Nanobody design against a Tessaracoccus YlxR family protein

The target was a YlxR family protein from Tessaracoccus.

Target sequence: MPQRRCIGCCQSDEQSSLVRLVRRDGVVIEATAPRLDGRGAYLHPECARIVLERKAIPRAFRGAEPSAELGHLLQAMSE

Starting nanobody, numbered sequentially along the chain: QVQLVETGGGLVQAGGSLRLSCVASGGSLSIKAVGWFRQAPGKERDFVAGINKSGGSTYYQDSVKGRFTISRDNAKNTVYLQMNSLKPEDTAVYYCKALLKSYSDGVGFRFVWGRGTLVTVSS

Structure prediction before any mutation:
Amino acid sequence: MPQRRCIGCCQSDEQSSLVRLVRRDGVVIEATAPRLDGRGAYLHPECARIVLERKAIPRAFRGAEPSAELGHLLQAMSE
Amino acid sequence: QVQLVETGGGLVQAGGSLRLSCVASGGSLSIKAVGWFRQAPGKERDFVAGINKSGGSTYYQDSVKGRFTISRDNAKNTVYLQMNSLKPEDTAVYYCKALLKSYSDGVGFRFVWGRGTLVTVSS
């Protein structure tokens, strides 16, 4: 089982417990399944609030921001 | 195994209404976050509406705001999209996408896409 570090809490976990993000067309999108090519960053769903508050996604992707749909998804996960 | 199924699509006249349902199944499940998306022929899949875990916050693309309503029934693991005042440009395959927590198979959290349901709005 692959281990990946969450960009929110910085703890490692099984990839099956994490949301995968990639950069596409200048924005960051969710790409957990199917897995798209490219360097991935990962987060626990429970860490969505911290990820948004700390701007962890632009930090992980050289300044790229979430797409509108990813932004809505992160907001929904953070409730 | 965990799956997500849309129902309620069909052919409808412009101005009409349809209610789509998205039901999660495949063991002991909890739906966390849900969005509806649509893909018209020859176009990319586009966001339509989203709802948070508690149901207290909803989000809509501007073109459907005021006409579509997303809601959820957590007891039934079901999310709905009520589509009113339908227009020919709403013609598309509608997909739900949900973050699910499975308690029964060791997989944990995962995003699942539904298989889609076709909505055709004739003029």

All structures and binding effects here were predicted rather than measured, and could be mistaken.

The first mutant changed Leu99 to Ile in the binder's CDR3, where the leucine lay against the target's Pro45 and Met77. This mutant was predicted to bind less strongly than the parent sequence. It could not be placed reliably on the target. Isoleucine is just as hydrophobic but branches nearer the backbone, so shape may have mattered here.

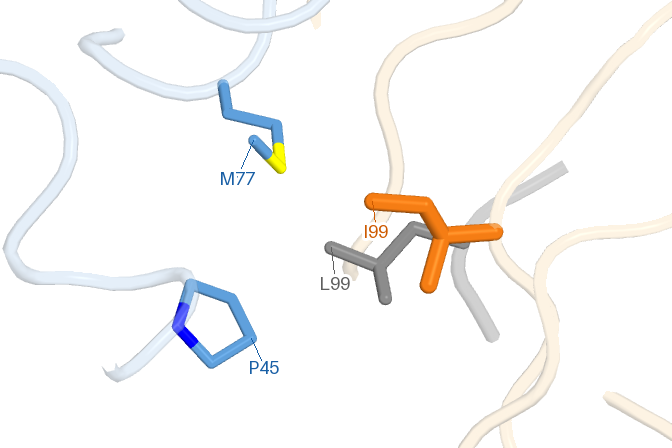
Leu99 to Ile beside target Pro45 and Met77, with the old side chain gray, the new one orange and target residues blue. The close-ups each come from a single predicted structure, whose polar contacts are dashed; the text counts only contacts that most of the models share.

Val107 to Gln altered a CDR3 residue that only grazed the target's Ser16. With the parent sequence as the baseline, predicted affinity stayed about level. Glutamine made the same glancing contact, suggesting that this side chain contributed little.

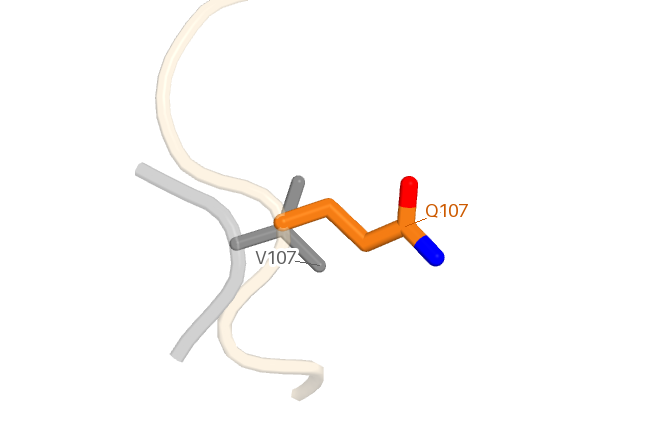
Val107 to Gln, with no target residue close enough to draw.

Tyr59 to Asn, Val107 to Met and Phe109 to Ser came together. Tyr59, in CDR2, had rested on the target's Gln75, Val107 had brushed Ser16, and Phe109, in CDR3, had covered Pro45. The mutant's modelled hold on the target was weaker, and no dependable pose emerged. Trading aromatic rings for small polar groups may have cost packing, though no replacement could be blamed individually.

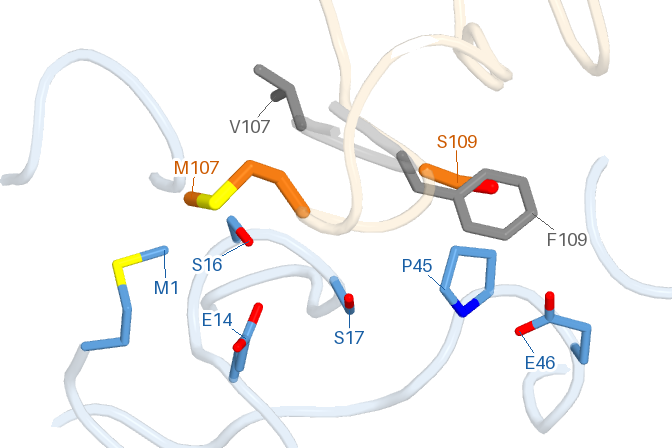
Phe109 to Ser and Val107 to Met near target Ser16, Ser17 and Pro45.

Val107 to Ile revisited the residue at the edge of the target's Ser16. According to the prediction, it bound much like the parent sequence. Isoleucine still only skimmed Ser16, so its extra carbon apparently found little to bury. The binder's Tyr59 picked up a contact with target Ala76, without evident benefit.

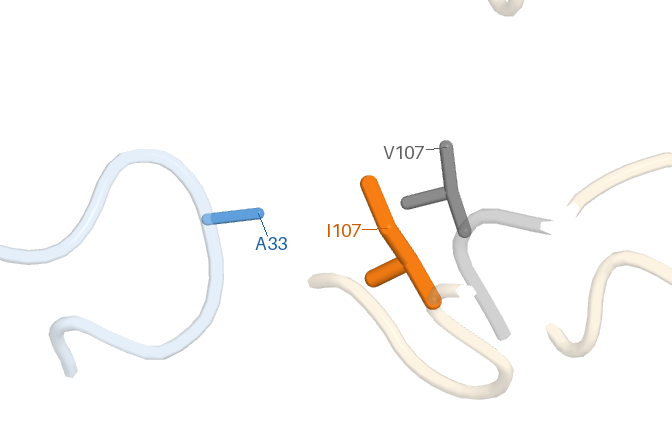
Val107 to Ile with the target's Ala33.

Leu99 to Ala shortened the side chain that met the target's Pro45 and Met77. Predicted affinity was compromised. The binding geometry became uncertain, plausibly because a methyl group could not fill the space leucine had occupied.

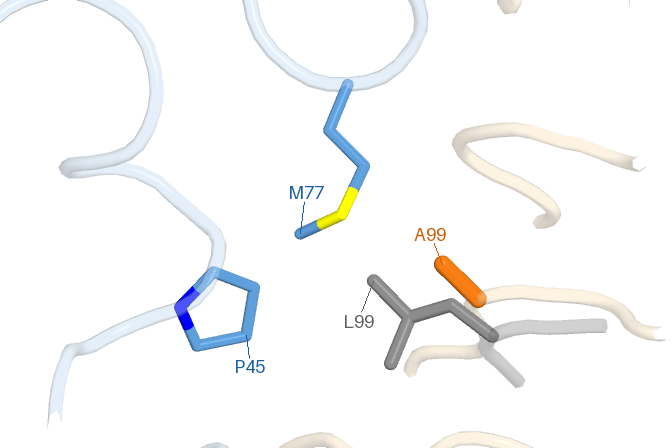
Leu99 to Ala beside target Pro45 and Met77.

Tyr59 to Met replaced the ring lying on the target's Gln75. This mutant was probably indistinguishable from the parent sequence in computed affinity. Methionine touched both Gln75 and Ala76, so a flexible chain seemed an adequate substitute for the ring.

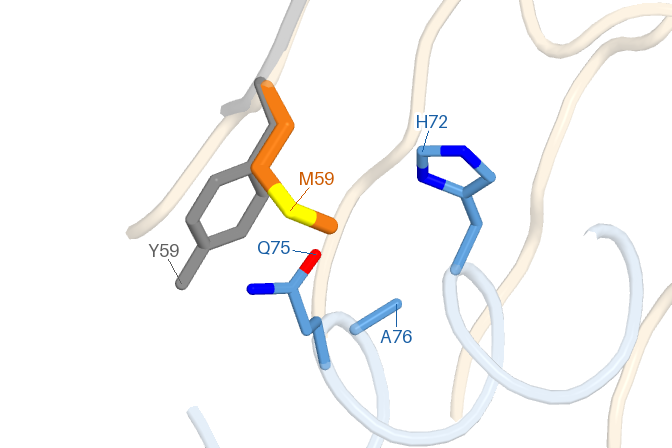
Tyr59 to Met with target His72, Gln75 and Ala76.

Ser54 to Asp changed a CDR2 residue that was hydrogen-bonded to the target's Glu79. The mutant was expected to bind about as strongly as the parent sequence. Aspartate kept no lasting contact, unsurprisingly for one acid near another, which suggested that the serine's bond had been dispensable.

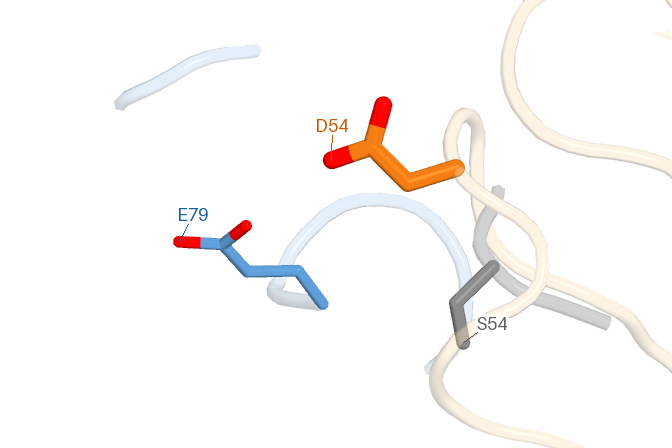
Ser54 to Asp near target Glu79.

Leu99 to Lys put a charge in place of the leucine touching the target's Pro45 and Met77. Relative to the parent sequence, it lowered predicted affinity. No convincing complex was obtained, perhaps because these nonpolar neighbors could not compensate for stripping water from an amino group.

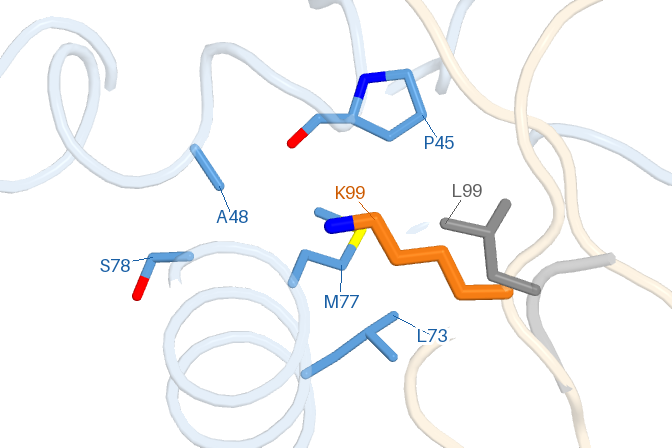
Leu99 to Lys among target Pro45, Leu73 and Met77.

Leu99 to Arg brought a larger basic group to the same Pro45 and Met77 contact. The binder's computed hold was weaker, and its placement was again unresolved. Together with the isoleucine, alanine and lysine results, this suggested a site suited to leucine's size, shape and lack of charge.

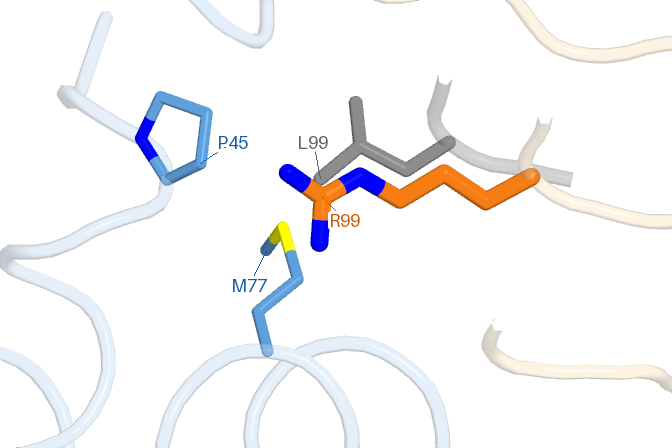
Leu99 to Arg beside target Pro45 and Met77.

The next mutant combined Tyr59 to Arg, Lys101 to Arg and Gly106 to Arg. Tyr59 lay on the target's Gln75, while the other two, both in CDR3, had no consistent contact. According to the prediction, it bound far better than the parent sequence, and it became the new parent. Arg59 still met Gln75. Arg101 leaned on target Ser16 and hydrogen-bonded to its backbone, and Arg106 touched Met1 and formed a salt bridge with Glu14.

Elsewhere, the binder's Phe109 gained a backbone-to-backbone hydrogen bond with target Leu18 and a contact with Val19, which the binder's Phe111 lost. The binder's Lys32 also reached Pro45. The long arginines may have anchored CDR3 to the target's N-terminal region, but their individual contributions were not separated.

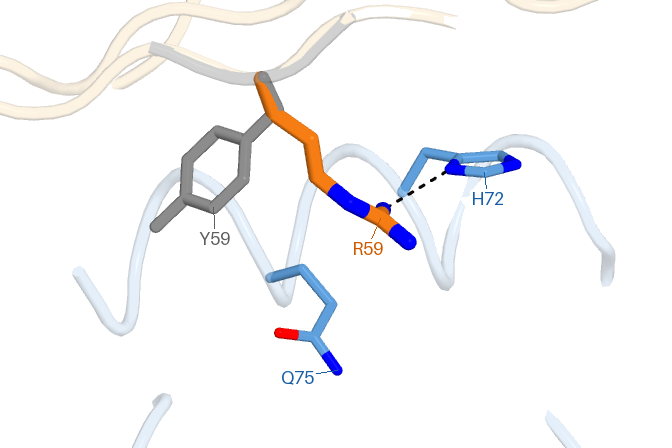
Tyr59 to Arg with target His72 and Gln75.

Gly108 to Leu added a side chain where CDR3 had passed lightly over the target's Gln15, Ser16, Leu18 and Thr32. It was predicted to be tighter than the parent sequence and was carried forward. Leu108 packed against Ser17, and its backbone hydrogen-bonded to that of Ser16. Nearby contacts shifted, with the binder's Phe111 gaining Val19 and Met77 while its Leu99 lost Val19. Replacing glycine likely steadied the loop as well as adding contact surface.

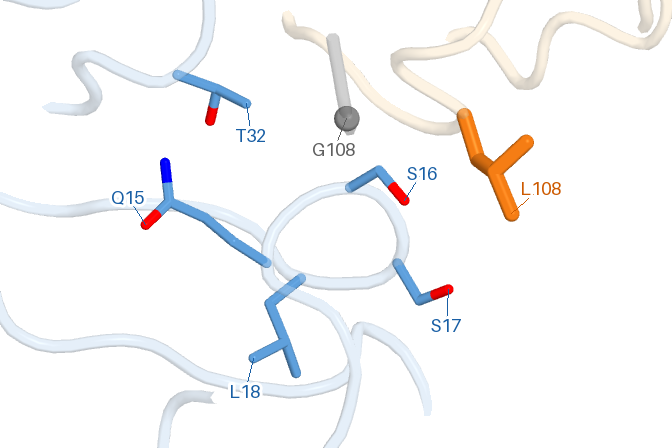
Gly108 to Leu with target Ser16, Ser17, Leu18 and Thr32.

Arg110 to Gln altered a CDR3 residue in marginal contact with the target's Glu30 and Ala33. The mutant was predicted to bind less strongly than the parent sequence. Glutamine settled against target Ala33, but the binder's Arg106 lost its contact with Met1. The contacts did not clearly explain the decline, although a longer-range attraction to Glu30 may have been lost.

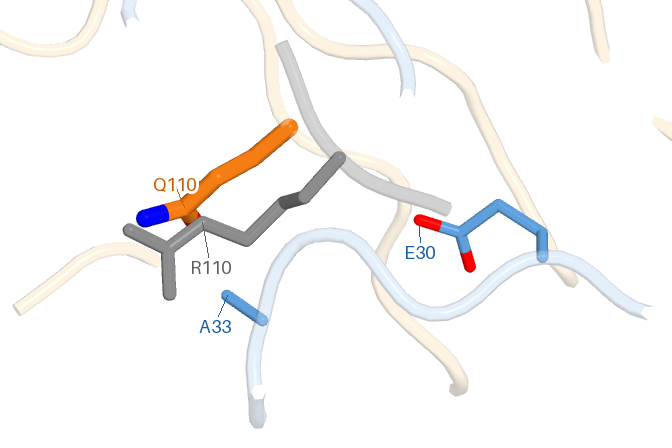
Arg110 to Gln with target Glu30 and Ala33.

Ser57 to Thr, Val107 to Phe and Phe111 to Tyr were made together. Ser57, in CDR2, had hydrogen-bonded to the target's Glu79, and Val107 had grazed Ser16 and Thr32. Phe111, in CDR3, had sat among Val19, Glu30, Leu73 and Met77. Against the parent baseline, predicted affinity fell sharply, and the binder found no reliable position. A hydroxyl pushed into Phe111's largely nonpolar surroundings was one possible cause, but it was not tested alone.

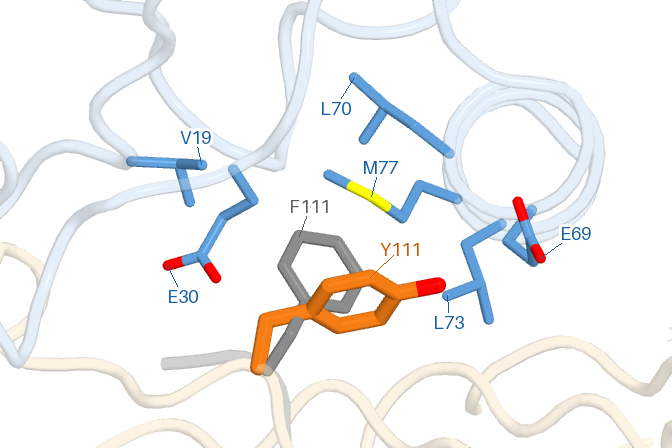
Phe111 to Tyr among target Val19, Glu30, Leu73 and Met77.

Another mutant carried Ala33 to Ile, Leu99 to Asp and Leu108 to His. The binder's Ala33, in CDR1, had touched the target's Ala76 and Met77, Leu99 had met Pro45 and Met77, and Leu108 had engaged Ser16 and Ser17. The modelled hold was much weaker, with no trustworthy pose. Aspartate was a likely culprit given the earlier results at position 99, though the other replacements could have contributed.

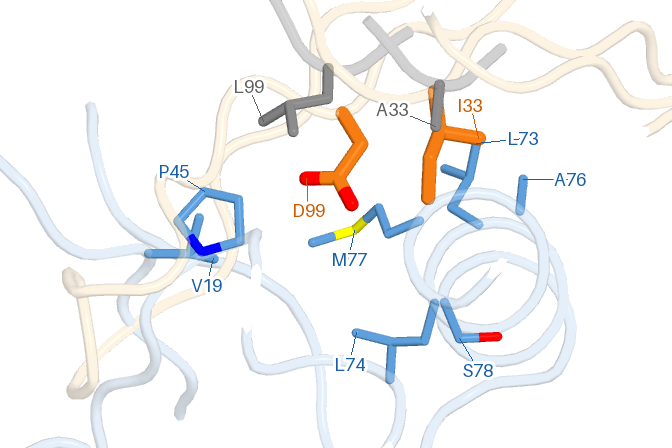
Ala33 to Ile and Leu99 to Asp near target Pro45, Ala76 and Met77.

Arg59 to Tyr, Tyr103 to Ile and Phe111 to Leu followed. In the parent sequence Arg59 now formed a salt bridge with the target's Glu79, Tyr103 in CDR3 had no persistent contact, and Phe111 met Val19, Glu30, Leu73 and Met77. According to the prediction, this mutant bound far worse. The binder shifted, and although Tyr59 packed on Gln75 and Ala76 and bonded to the Gln75 backbone, the binder's Asn52 and Ser57 both let go of Glu79. Leu111 no longer reached Met77, and Ile103 stayed out of contact.

New salt bridges, from binder Lys97 to target Glu30 and binder Arg101 to target Glu46, evidently did not compensate. The lost Glu79 bonds and reduced packing were both plausible causes.

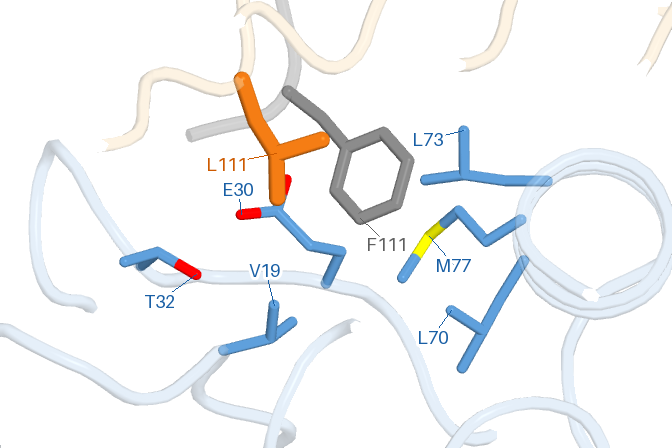
Phe111 to Leu among target Val19, Glu30, Leu73 and Met77.

Ala33 to Val enlarged the binder residue facing the target's Ala76 and Met77. Predicted affinity improved, and this mutant became the parent sequence. Valine kept the same partners and presumably filled the space against their helix more snugly, even as the binder's Arg106 lost touch with Met1.

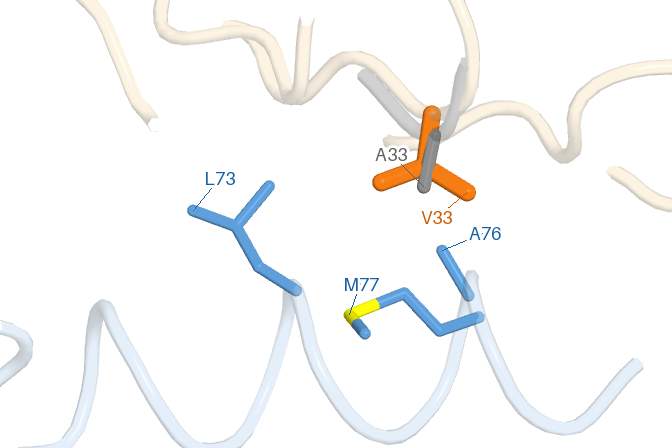
Ala33 to Val with target Leu73, Ala76 and Met77.

Ser57 to Arg replaced a serine that touched and hydrogen-bonded to the target's Glu79. Its computed affinity was about the same as that of the parent sequence, so it was not kept. Arg57 lay against Glu79 without a hydrogen bond or salt bridge, and the binder's Arg106 regained Met1. With Arg59 already paired to that glutamate, another positive charge may have had little to add.

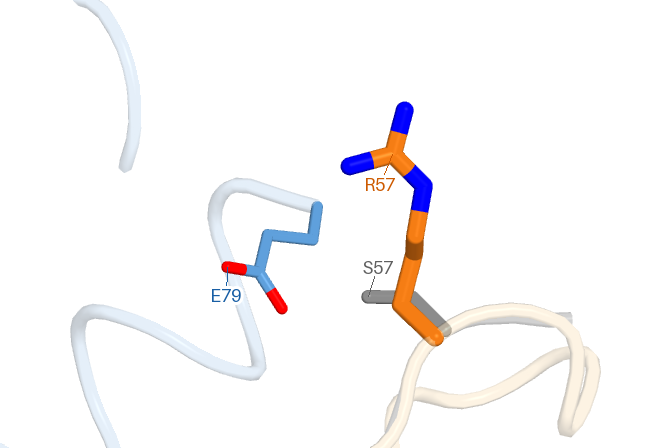
Ser57 to Arg beside target Glu79.

The best design overall was the Ala33 to Val mutant, which also carried Tyr59 to Arg, Lys101 to Arg, Gly106 to Arg and Gly108 to Leu. It was predicted to bind far better than the starting nanobody, with a confidently modelled interface.

Final sequence: QVQLVETGGGLVQAGGSLRLSCVASGGSLSIKVVGWFRQAPGKERDFVAGINKSGGSTRYQDSVKGRFTISRDNAKNTVYLQMNSLKPEDTAVYYCKALLRSYSDRVLFRFVWGRGTLVTVSS

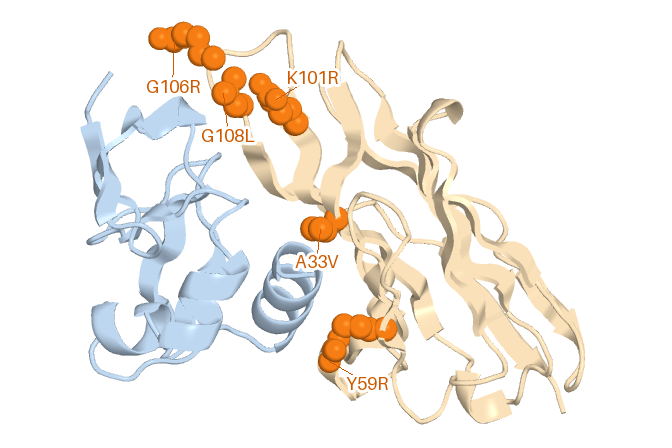
The final complex, with the target pale blue, the binder pale orange and side chains that differ from the start as orange spheres.

The predictions favored well-fitted hydrophobic side chains on the target's Pro45, Leu73, Ala76 and Met77, supplied by the binder's Val33, Leu99, Phe109 and Phe111. They also favored leucine over glycine at binder position 108, against target Ser16 and Ser17. Target Glu79 was met by the binder's Asn52, Ser57 and Arg59, and target Glu69 by a salt bridge from Lys97, with framework Phe37, Phe47 and Trp113 lying along the same helix. Arginines at binder positions 59, 101 and 106 were favored as a group, although only Arg59 featured in the final interface.

The predictions argued against shrinking, reshaping or charging Leu99, and against exchanging Arg110 for glutamine. Replacing Phe109 or Phe111 also looked risky, though this was tried only in combinations. The single replacements at binder positions 54, 57 and 107 made little predicted difference.